How does a binder grip a surface built mostly from beta strands? This site on a DUF3291 domain-containing protein from Actinomycetes mixes greasy side chains, which favor burial, with charged groups and backbone atoms that need polar partners if water is pushed aside. A nanobody has to accommodate both.

The target sequence: MPTLPWIPAAQAAPTSEVVVMASRFRVRGLRHVLLFFIDSMRVLAQMRKADGAVGVSLVAHPLRREFATLSAWRDRAALDAAVRGEPHRSVMRRQRAAMADSAFRFWTTPAESLPLT

The starting nanobody: DVQLVESGGGLVQAGGSLRLSCAASGFTIDEYAMYWGRQAPGKGREWVSGIYVIVDATAYASSVKGRFTISRDNAKNTLYLQMNNLKPEDTALYYCARSDDEDPYYDYWGQGTQVTVSS

Predicted complex (target, then binder):
């Protein structure tokens, strides 16, 4: 399963503060890994095109059934709008049964700190 | 209560090294985004380096990349900043911070530890 490195979207001044959302997901069984990966790619495509998006990335560990996403946004309002939109909303609803656990964290950082390594 | 206590600062000649420590209490450091910032006299606060455990990643300000290394020891609940090849412009009050889990604009900060680099 490929890892998707940082894909920039809109430019931000290096010293400007951006809002970052990080997520980690583990699916219940290996049978769920392919569909979850496909859905993740659909969500990242939507988020990269969303108003206020600064960039996105995905790390997949298929044998561990784990996926980590990162997205950066101009501000919290831009992030909230993207999360409420499609296909993110439908994907989260569809994948609820397949998901063993999930975690989310939010913080601000200067745009120059991206991409994370 | 969330508490962050920095230590390890001091006076050092240019080119030298220091390791800063940030002892955390009231939370476990492996669950939150944490960072080091600094404030030079008469200047605003500057983000220096962050560690982002949920995505297993680190980041550095361009001014310190290649010279500073952020790390942690979960058993001691302590965050570190290894500072090598120090320059006079690195002189500042260094503080560690933890992001809030609900408000990305709110941080918890320590009181800081002074680093002074003489030429």
């Amino acid at each position: 399963m490929p890892t998707l490195p940082w894909i920039p979207a809109a430019q931000a001044a290096p010293t400007s503060e951006v809002v970052v959302m990080a997520s980690r997901f583990r699916v219940r069984g290996l049978r769920h890994v392919l569909l979850f990966f496909i859905d993740s790619m659909r969500v990242l495509a939507q988020m990269r095109k969303a108003d206020g998006a600064v960039g996105v990335s995905l790390v997949a560990h298929p044998l561990r059934r784990e996926f980590a996403t990162l997205s950066a946004w101009r501000d919290r309002a831009a992030l909230d709008a993207a999360v409420r939109g499609e296909p993110h909303r439908s994907v989260m609803r569809r994948q609820r049964a397949a998901m063993a656990d999930s975690a989310f964290r939010f913080w601000t950082t200067p745009a120059e700190s991206l991409p994370l390594t | 209560d969330v508490q962050l206590v920095e230590s390890g600062g001091g006076l050092v000649q240019a080119g030298g090294s220091l390791r800063l420590s940030c002892a955390a209490s009231g939370f476990t450091i492996d669950e939150y985004a944490m960072y080091w910032g600094r404030q030079a006299p008469g200047k605003g606060r500057e983000w220096v380096s962050g560690i982002y455990v949920i995505v297993d990643a680190t980041a550095y300000a361009s001014s310190v990349k290649g010279r500073f290394t952020i790390s942690r020891d979960n058993a001691k609940n302590t965050l570190y900043l290894q500072m090598n090849n120090l320059k006079p412009e690195d002189t500042a009050l260094y503080y560690c911070a933890r992001s809030d889990d609900e408000d990305p604009y709110y941080d918890y900060w320590g009181q800081g530890t002074q680093v002074t680099v003489s030429s």

Every structure and effect on binding here is a computed best guess, with nothing measured. Numbering runs sequentially along each chain and follows no antibody scheme.

In the starting model, all three binding loops meet at the target's Trp107, through Ala33 in CDR1, Tyr52 in CDR2, and Ser99 and Pro104 in CDR3. Each step makes substitutions in the template, meaning the best nanobody so far.

## Step 1: Positions 104 and 105

Changing proline 104 to serine and tyrosine 105 to histidine gives a worse predicted binder than the template. Both original residues rest against the target's Val19, and the proline also meets Phe106 and Trp107. More polar replacements probably cover this patch less well, though the variant has no reliable pose to inspect.

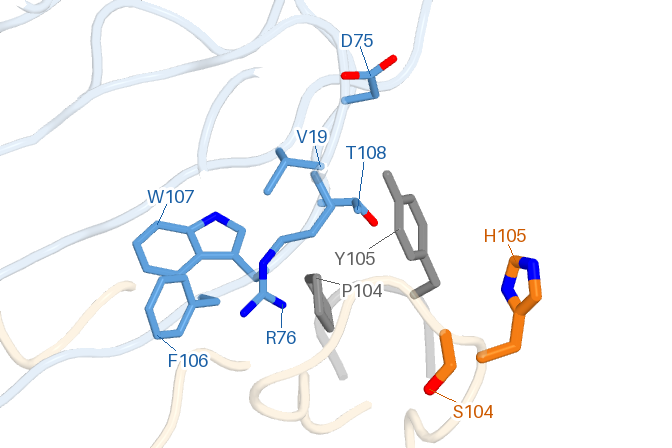
Proline 104 to serine and tyrosine 105 to histidine, overlaid on the template's pose, with old side chains gray, new ones orange and target residues, including Val19 and Trp107, blue. Throughout, dashed lines are the polar contacts of just the one model drawn; the discussion ignores those that don't recur across predictions.

## Step 2: Positions 52 and 99

With tyrosine 52 to asparagine and serine 99 to aspartate, the nanobody is predicted to engage the target less well. Its Tyr52 lies against the target's Trp107 and Leu116, and its Ser99 also touches Trp107. Losing a ring or adding a charge could each hurt here.

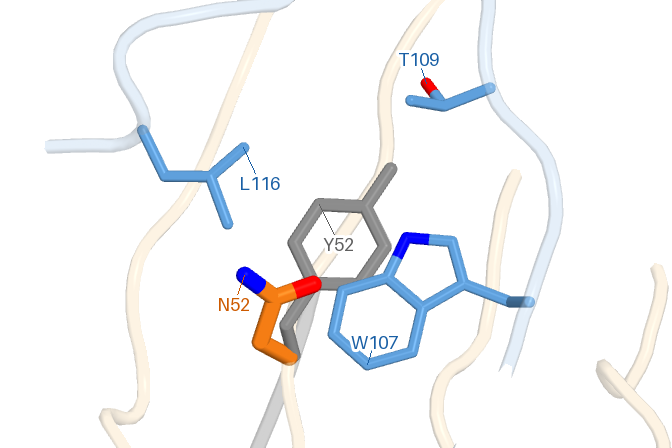
Tyrosine 52 to asparagine, overlaid near target Trp107, Thr109 and Leu116.

## Step 3: Positions 52 and 99 again

Pairing tyrosine 52 to asparagine with serine 99 to threonine lands below the template in the predictions. Threonine keeps a hydroxyl and adds no charge, so the missing ring beside the target's Trp107 is a suspect, but neither substitution is isolated.

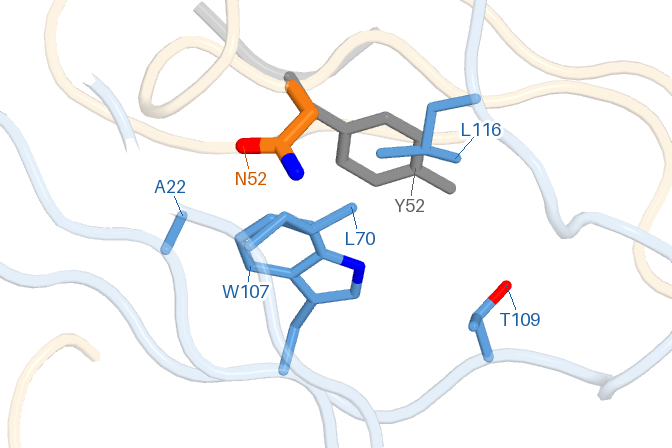
Tyrosine 52 to asparagine, overlaid near target Leu70, Trp107 and Leu116.

## Step 4: Positions 55 and 104

After valine 55 to alanine and proline 104 to aspartate, the modelled hold is looser than the template's. The binder's Val55 normally reaches the target's Ala22 and Leu70. Alanine may fall short of them, while aspartate would bring charge to the target's nonpolar Val19.

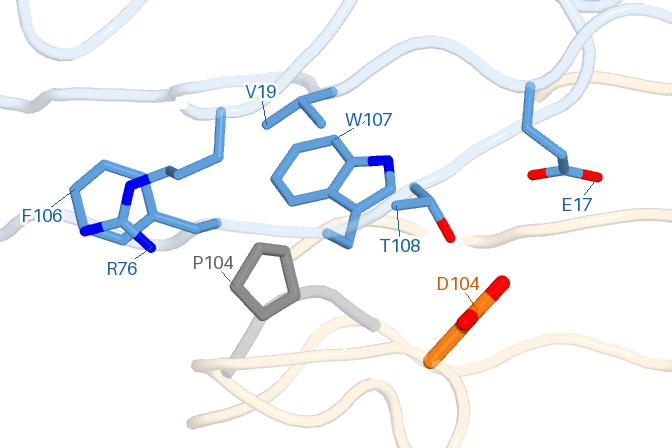
Proline 104 to aspartate, overlaid near target Glu17, Val19 and Trp107.

## Step 5: Positions 52 and 57

The computed effect of tyrosine 52 to isoleucine with alanine 57 to tyrosine is to reduce binding. Both original residues touch the target's Leu116. A ring at 57 apparently cannot stand in for one at 52, or it may crowd a spot suited to alanine.

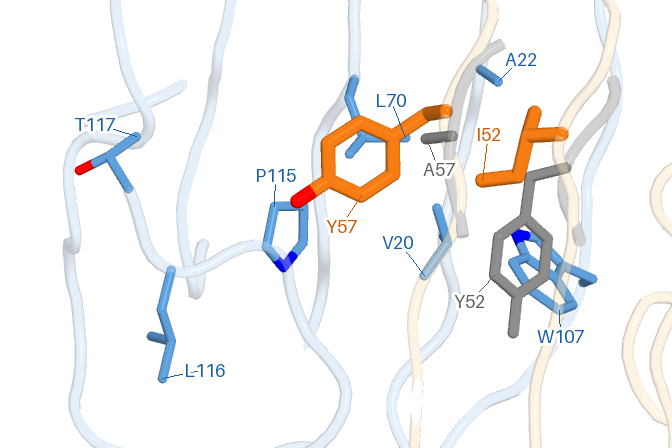
Tyrosine 52 to isoleucine and alanine 57 to tyrosine, with target Trp107, Leu116 and Thr117.

## Step 6: Position 105

Changing tyrosine 105 to serine makes a worse predicted binder. The tyrosine nestles against the target's Val19, Arg76 and Thr108 and hydrogen-bonds to the Arg76 backbone. Serine also has a hydroxyl, but probably lacks the reach and surface for either job.

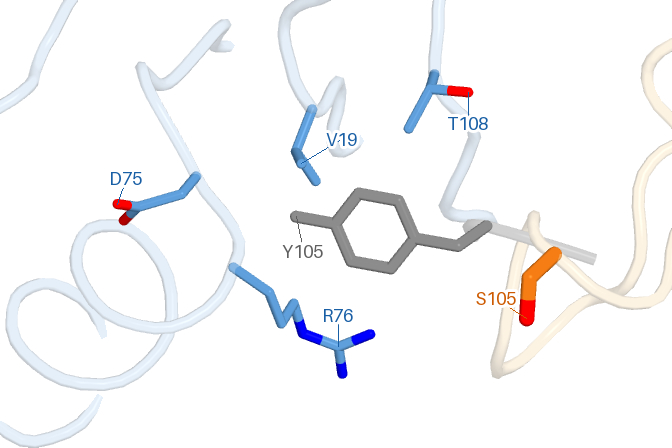
Tyrosine 105 to serine, with target Val19, Arg76 and Thr108.

## Step 7: Positions 52 and 59

With tyrosine 52 to leucine and alanine 59 to histidine in place, predicted engagement is poorer. Leucine is greasy but offers the target's Trp107 no flat face, and histidine may be too bulky where alanine meets the target's Ser113. Either could be responsible.

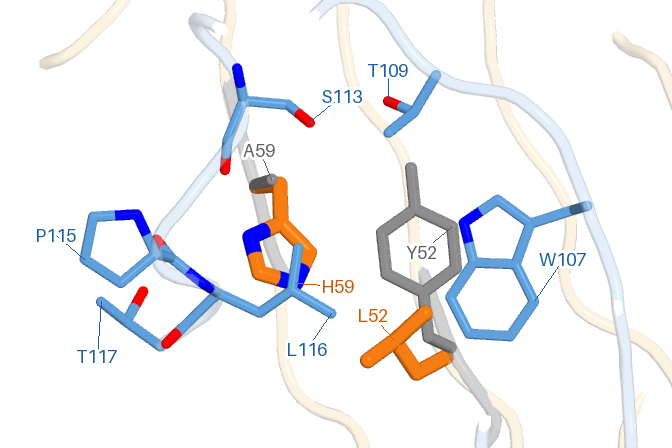
Tyrosine 52 to leucine and alanine 59 to histidine, overlaid near target Trp107, Ser113 and Leu116.

## Step 8: Positions 32 and 99

Changing tyrosine 32 to isoleucine and serine 99 to leucine puts computed binding below the template's. The tyrosine only grazes the target's Arg105, so it has little direct contact to lose. The serine sits against the target's Trp107, where leucine may not fit.

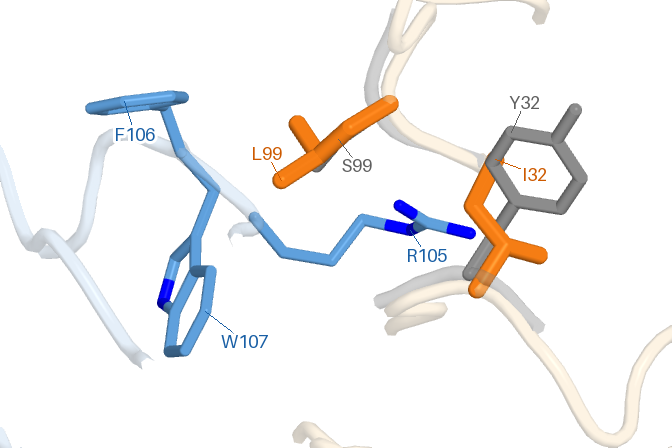
Tyrosine 32 to isoleucine and serine 99 to leucine, overlaid near target Arg105, Phe106 and Trp107.

## Step 9: Positions 52 and 54

After tyrosine 52 to glutamate and isoleucine 54 to glutamate, the nanobody is expected to hold on more loosely. Its Ile54 spans two target strands, touching Ala22 through Arg24 and Ala103 through Arg105. Those arginines might welcome a glutamate, but lost packing and the cost of burying charge plausibly outweigh any attraction.

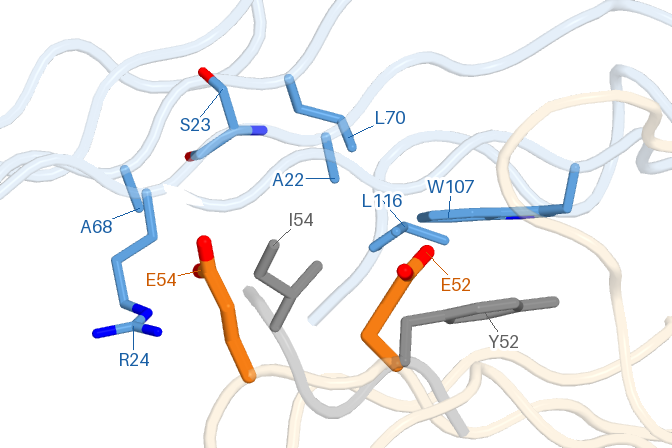
Tyrosine 52 to glutamate and isoleucine 54 to glutamate, overlaid near target Ala22, Arg24 and Trp107.

## Step 10: Positions 58 and 104

Together, threonine 58 to serine and proline 104 to tryptophan reduce predicted binding. The threonine bonds to the target's Thr117 through its backbone, which serine retains. That casts suspicion on the tryptophan, whose bulk could disturb the backbone hydrogen bonding between position 104 and the target's Thr108.

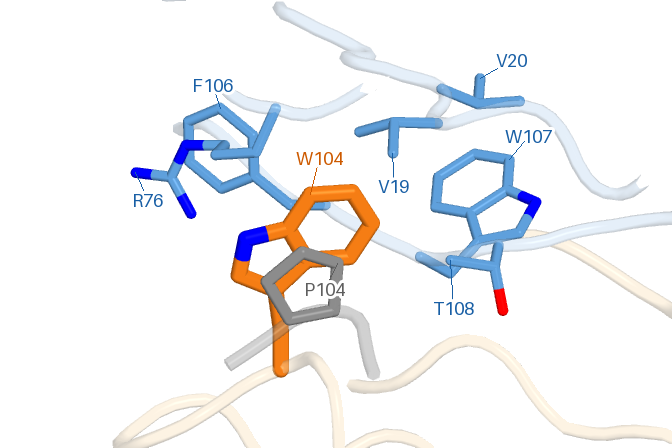
Proline 104 to tryptophan, overlaid near target Val19, Trp107 and Thr108.

## Step 11: Positions 52 and 54 again

Changing tyrosine 52 to phenylalanine and isoleucine 54 to valine yields a worse binder in the model. These conservative substitutions remove only a hydroxyl and one carbon's worth of side chain. CDR2 seems to need a precise fit, although which loss matters is unresolved.

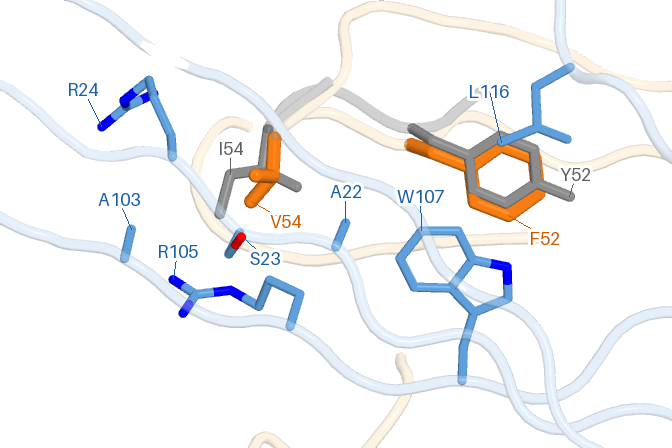
Tyrosine 52 to phenylalanine and isoleucine 54 to valine, with target Arg24, Arg105 and Trp107.

## Step 12: Position 99

With serine 99 to aspartate alone, the target is predicted to be engaged less well. Half of step 2 is therefore enough to do harm, perhaps because a carboxylate against the target's Trp107 gives up water without gaining a charged partner.

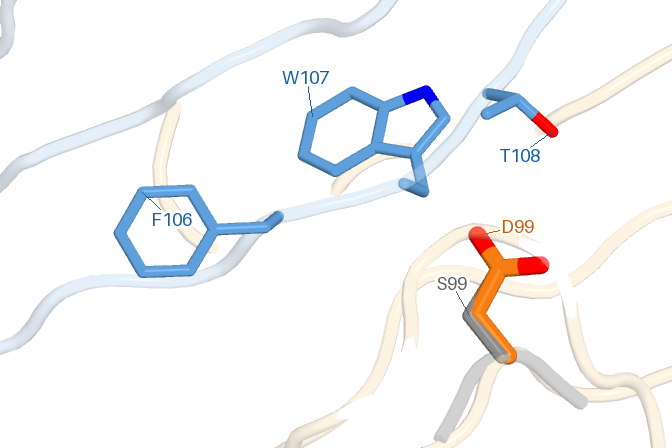
Serine 99 to aspartate, with target Phe106, Trp107 and Thr108.

## Step 13: Position 104

The prediction for proline 104 to asparagine places it below the template. Proline offers the target's Val19, Phe106 and Trp107 a compact nonpolar ring while restraining its own loop, and asparagine likely does neither. As with every variant so far, the pose is too uncertain to read new contacts from.

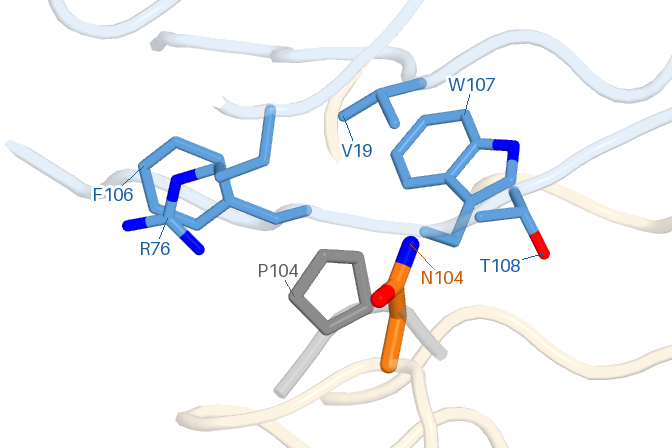
Proline 104 to asparagine, overlaid near target Val19, Phe106 and Trp107.

## Step 14: Position 33

After alanine 33 to threonine, the nanobody is predicted to hold on far more tightly, and this variant becomes the template. Both residues touch the target's Trp107, but threonine's added methyl and hydroxyl may fill the space better.

Contacts also shift elsewhere. The binder's Trp47 now meets the target's Glu112, its Val53 meets Arg105, and its Tyr52 hydrogen-bonds to Thr109. Meanwhile, its Ile54 leaves the target's Ala103 and its Thr58 loses the hydrogen bonds to Thr117. One small substitution seems to reseat the wider interface.

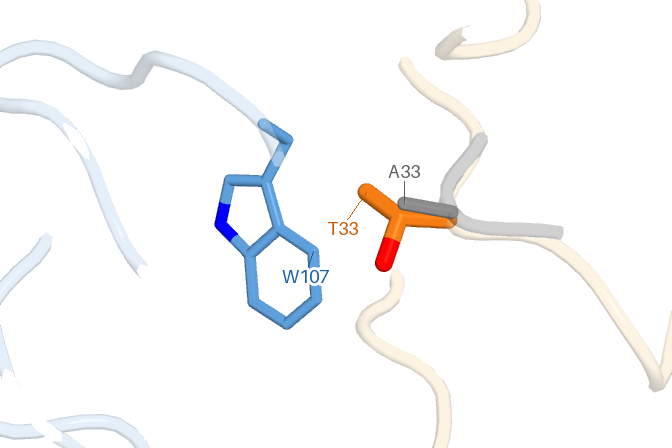
Alanine 33 to threonine, with target Trp107.

## Step 15: Positions 33 and 104

Changing threonine 33 to tryptophan and proline 104 to tryptophan sharply reduces computed binding relative to the new template. Both positions touch the target's Trp107, so two large rings probably overcrowd it, though no dependable pose emerges to confirm this.

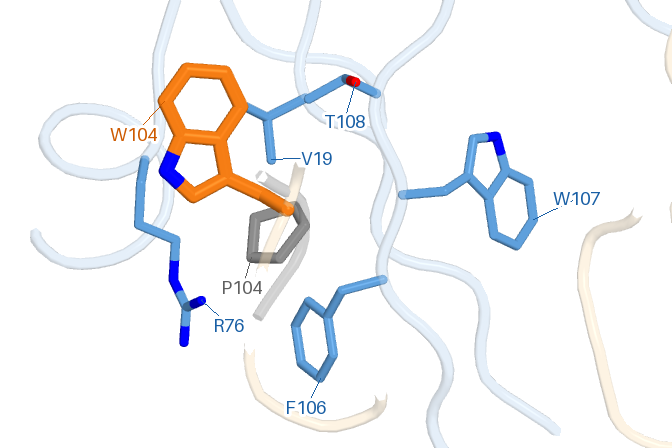
Proline 104 to tryptophan, overlaid near target Val19, Arg76 and Trp107.

## Step 16: Positions 53 and 100

The variant with valine 53 to lysine and aspartate 100 to alanine is a far worse predicted binder. The valine leans on the target's Arg105, which could repel lysine. The aspartate only brushes the target's Phe106 but might help shape CDR3. With the new pose uncertain, both explanations remain open.

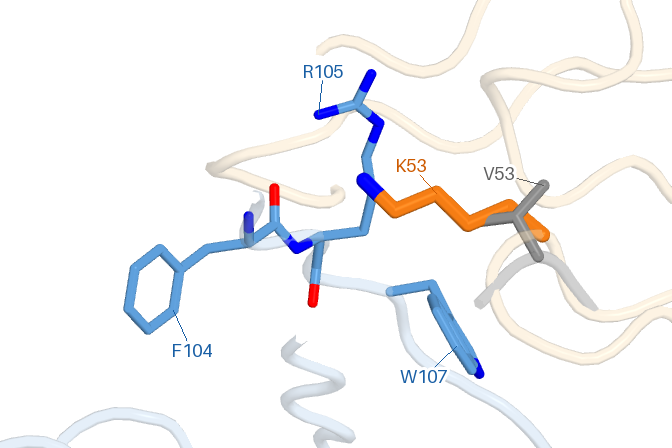
Valine 53 to lysine, overlaid near target Phe104, Arg105 and Trp107.

## Step 17: Positions 101 and 106

With aspartate 101 to glycine and tyrosine 106 to arginine, predicted engagement improves, and both substitutions join the template. The aspartate lies against the target's Arg105, whereas the glycine makes a backbone-to-backbone hydrogen bond with the target's Phe106. Glycine's flexibility may let the loop approach that strand. Binder position 106 has no lasting target contact before or after, but an indirect contribution is possible.

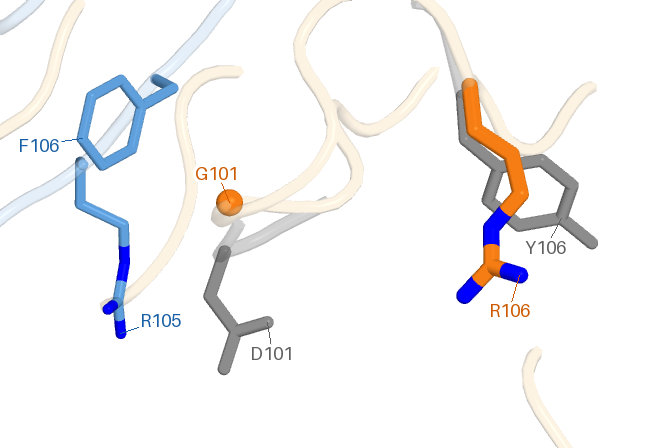
Aspartate 101 to glycine and tyrosine 106 to arginine, with target Arg105 and Phe106.

## Step 18: Positions 102 and 107

Changing glutamate 102 to glutamine and aspartate 107 to arginine lifts computed binding above the template's, and both are kept. Glutamine preserves this position's backbone hydrogen bond to the target's Arg76 and adds a bond to the backbone of the target's Phe104, plausibly because an amide can donate where a carboxylate cannot.

The aspartate has no steady partner on the target, while the arginine forms a salt bridge with the target's Glu17 and hydrogen-bonds to the backbone and side chain of its Thr108. Either substitution, or both, could account for the gain.

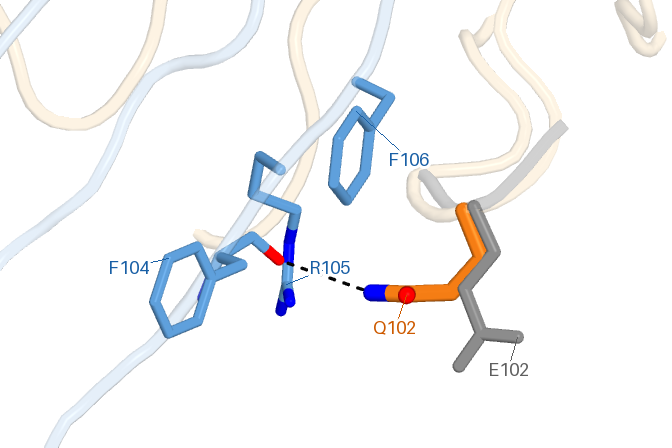
Glutamate 102 to glutamine, with target Phe104, Arg105 and Phe106.

## What this target wants

The best design comes from step 18 and is predicted to bind far better than the start. It carries Thr33, Gly101, Gln102, Arg106 and Arg107.

Its sequence: DVQLVESGGGLVQAGGSLRLSCAASGFTIDEYTMYWGRQAPGKGREWVSGIYVIVDATAYASSVKGRFTISRDNAKNTLYLQMNNLKPEDTALYYCARSDGQDPYRRYWGQGTQVTVSS

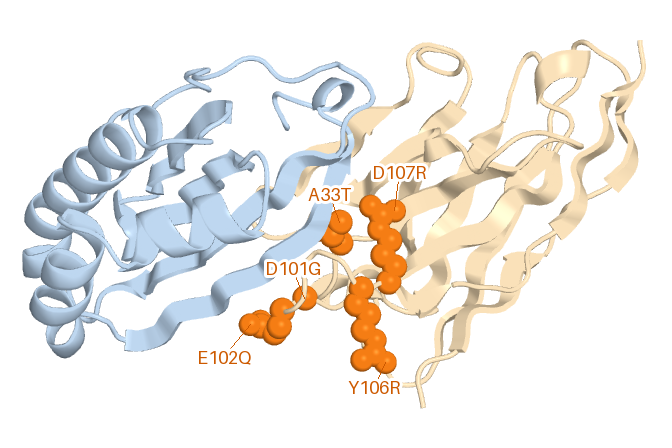
The whole final complex, with the target pale blue, the binder pale orange and side chains that differ from the start as orange spheres.

The predictions favor a close fit around the target's Trp107: threonine at binder position 33, tyrosine at 52 and a compact proline at 104. Threonine 33 is the only gain traced to a single substitution. At 99, small, neutral serine fares better than aspartate.

Around that center, the models favor keeping the binder's Tyr105 against the target's Val19 and Arg76. They also support the branched, nonpolar Val53, Ile54 and Val55 in CDR2, although that evidence comes from paired substitutions. In CDR3, they favor residues that can meet the target's polar groups: a flexible glycine at 101 and an amide at 102 for the strand backbone, and a long, positive side chain at 107 for the target's Glu17.

The predictions argue against putting acidic side chains on the nonpolar center, shrinking the binder's Tyr52 or Tyr105, or placing lysine beside the target's Arg105. Variants with bulky replacements at binder positions 33, 99 or 104 also fare worse, which suggests there is little spare room around the target's tryptophan.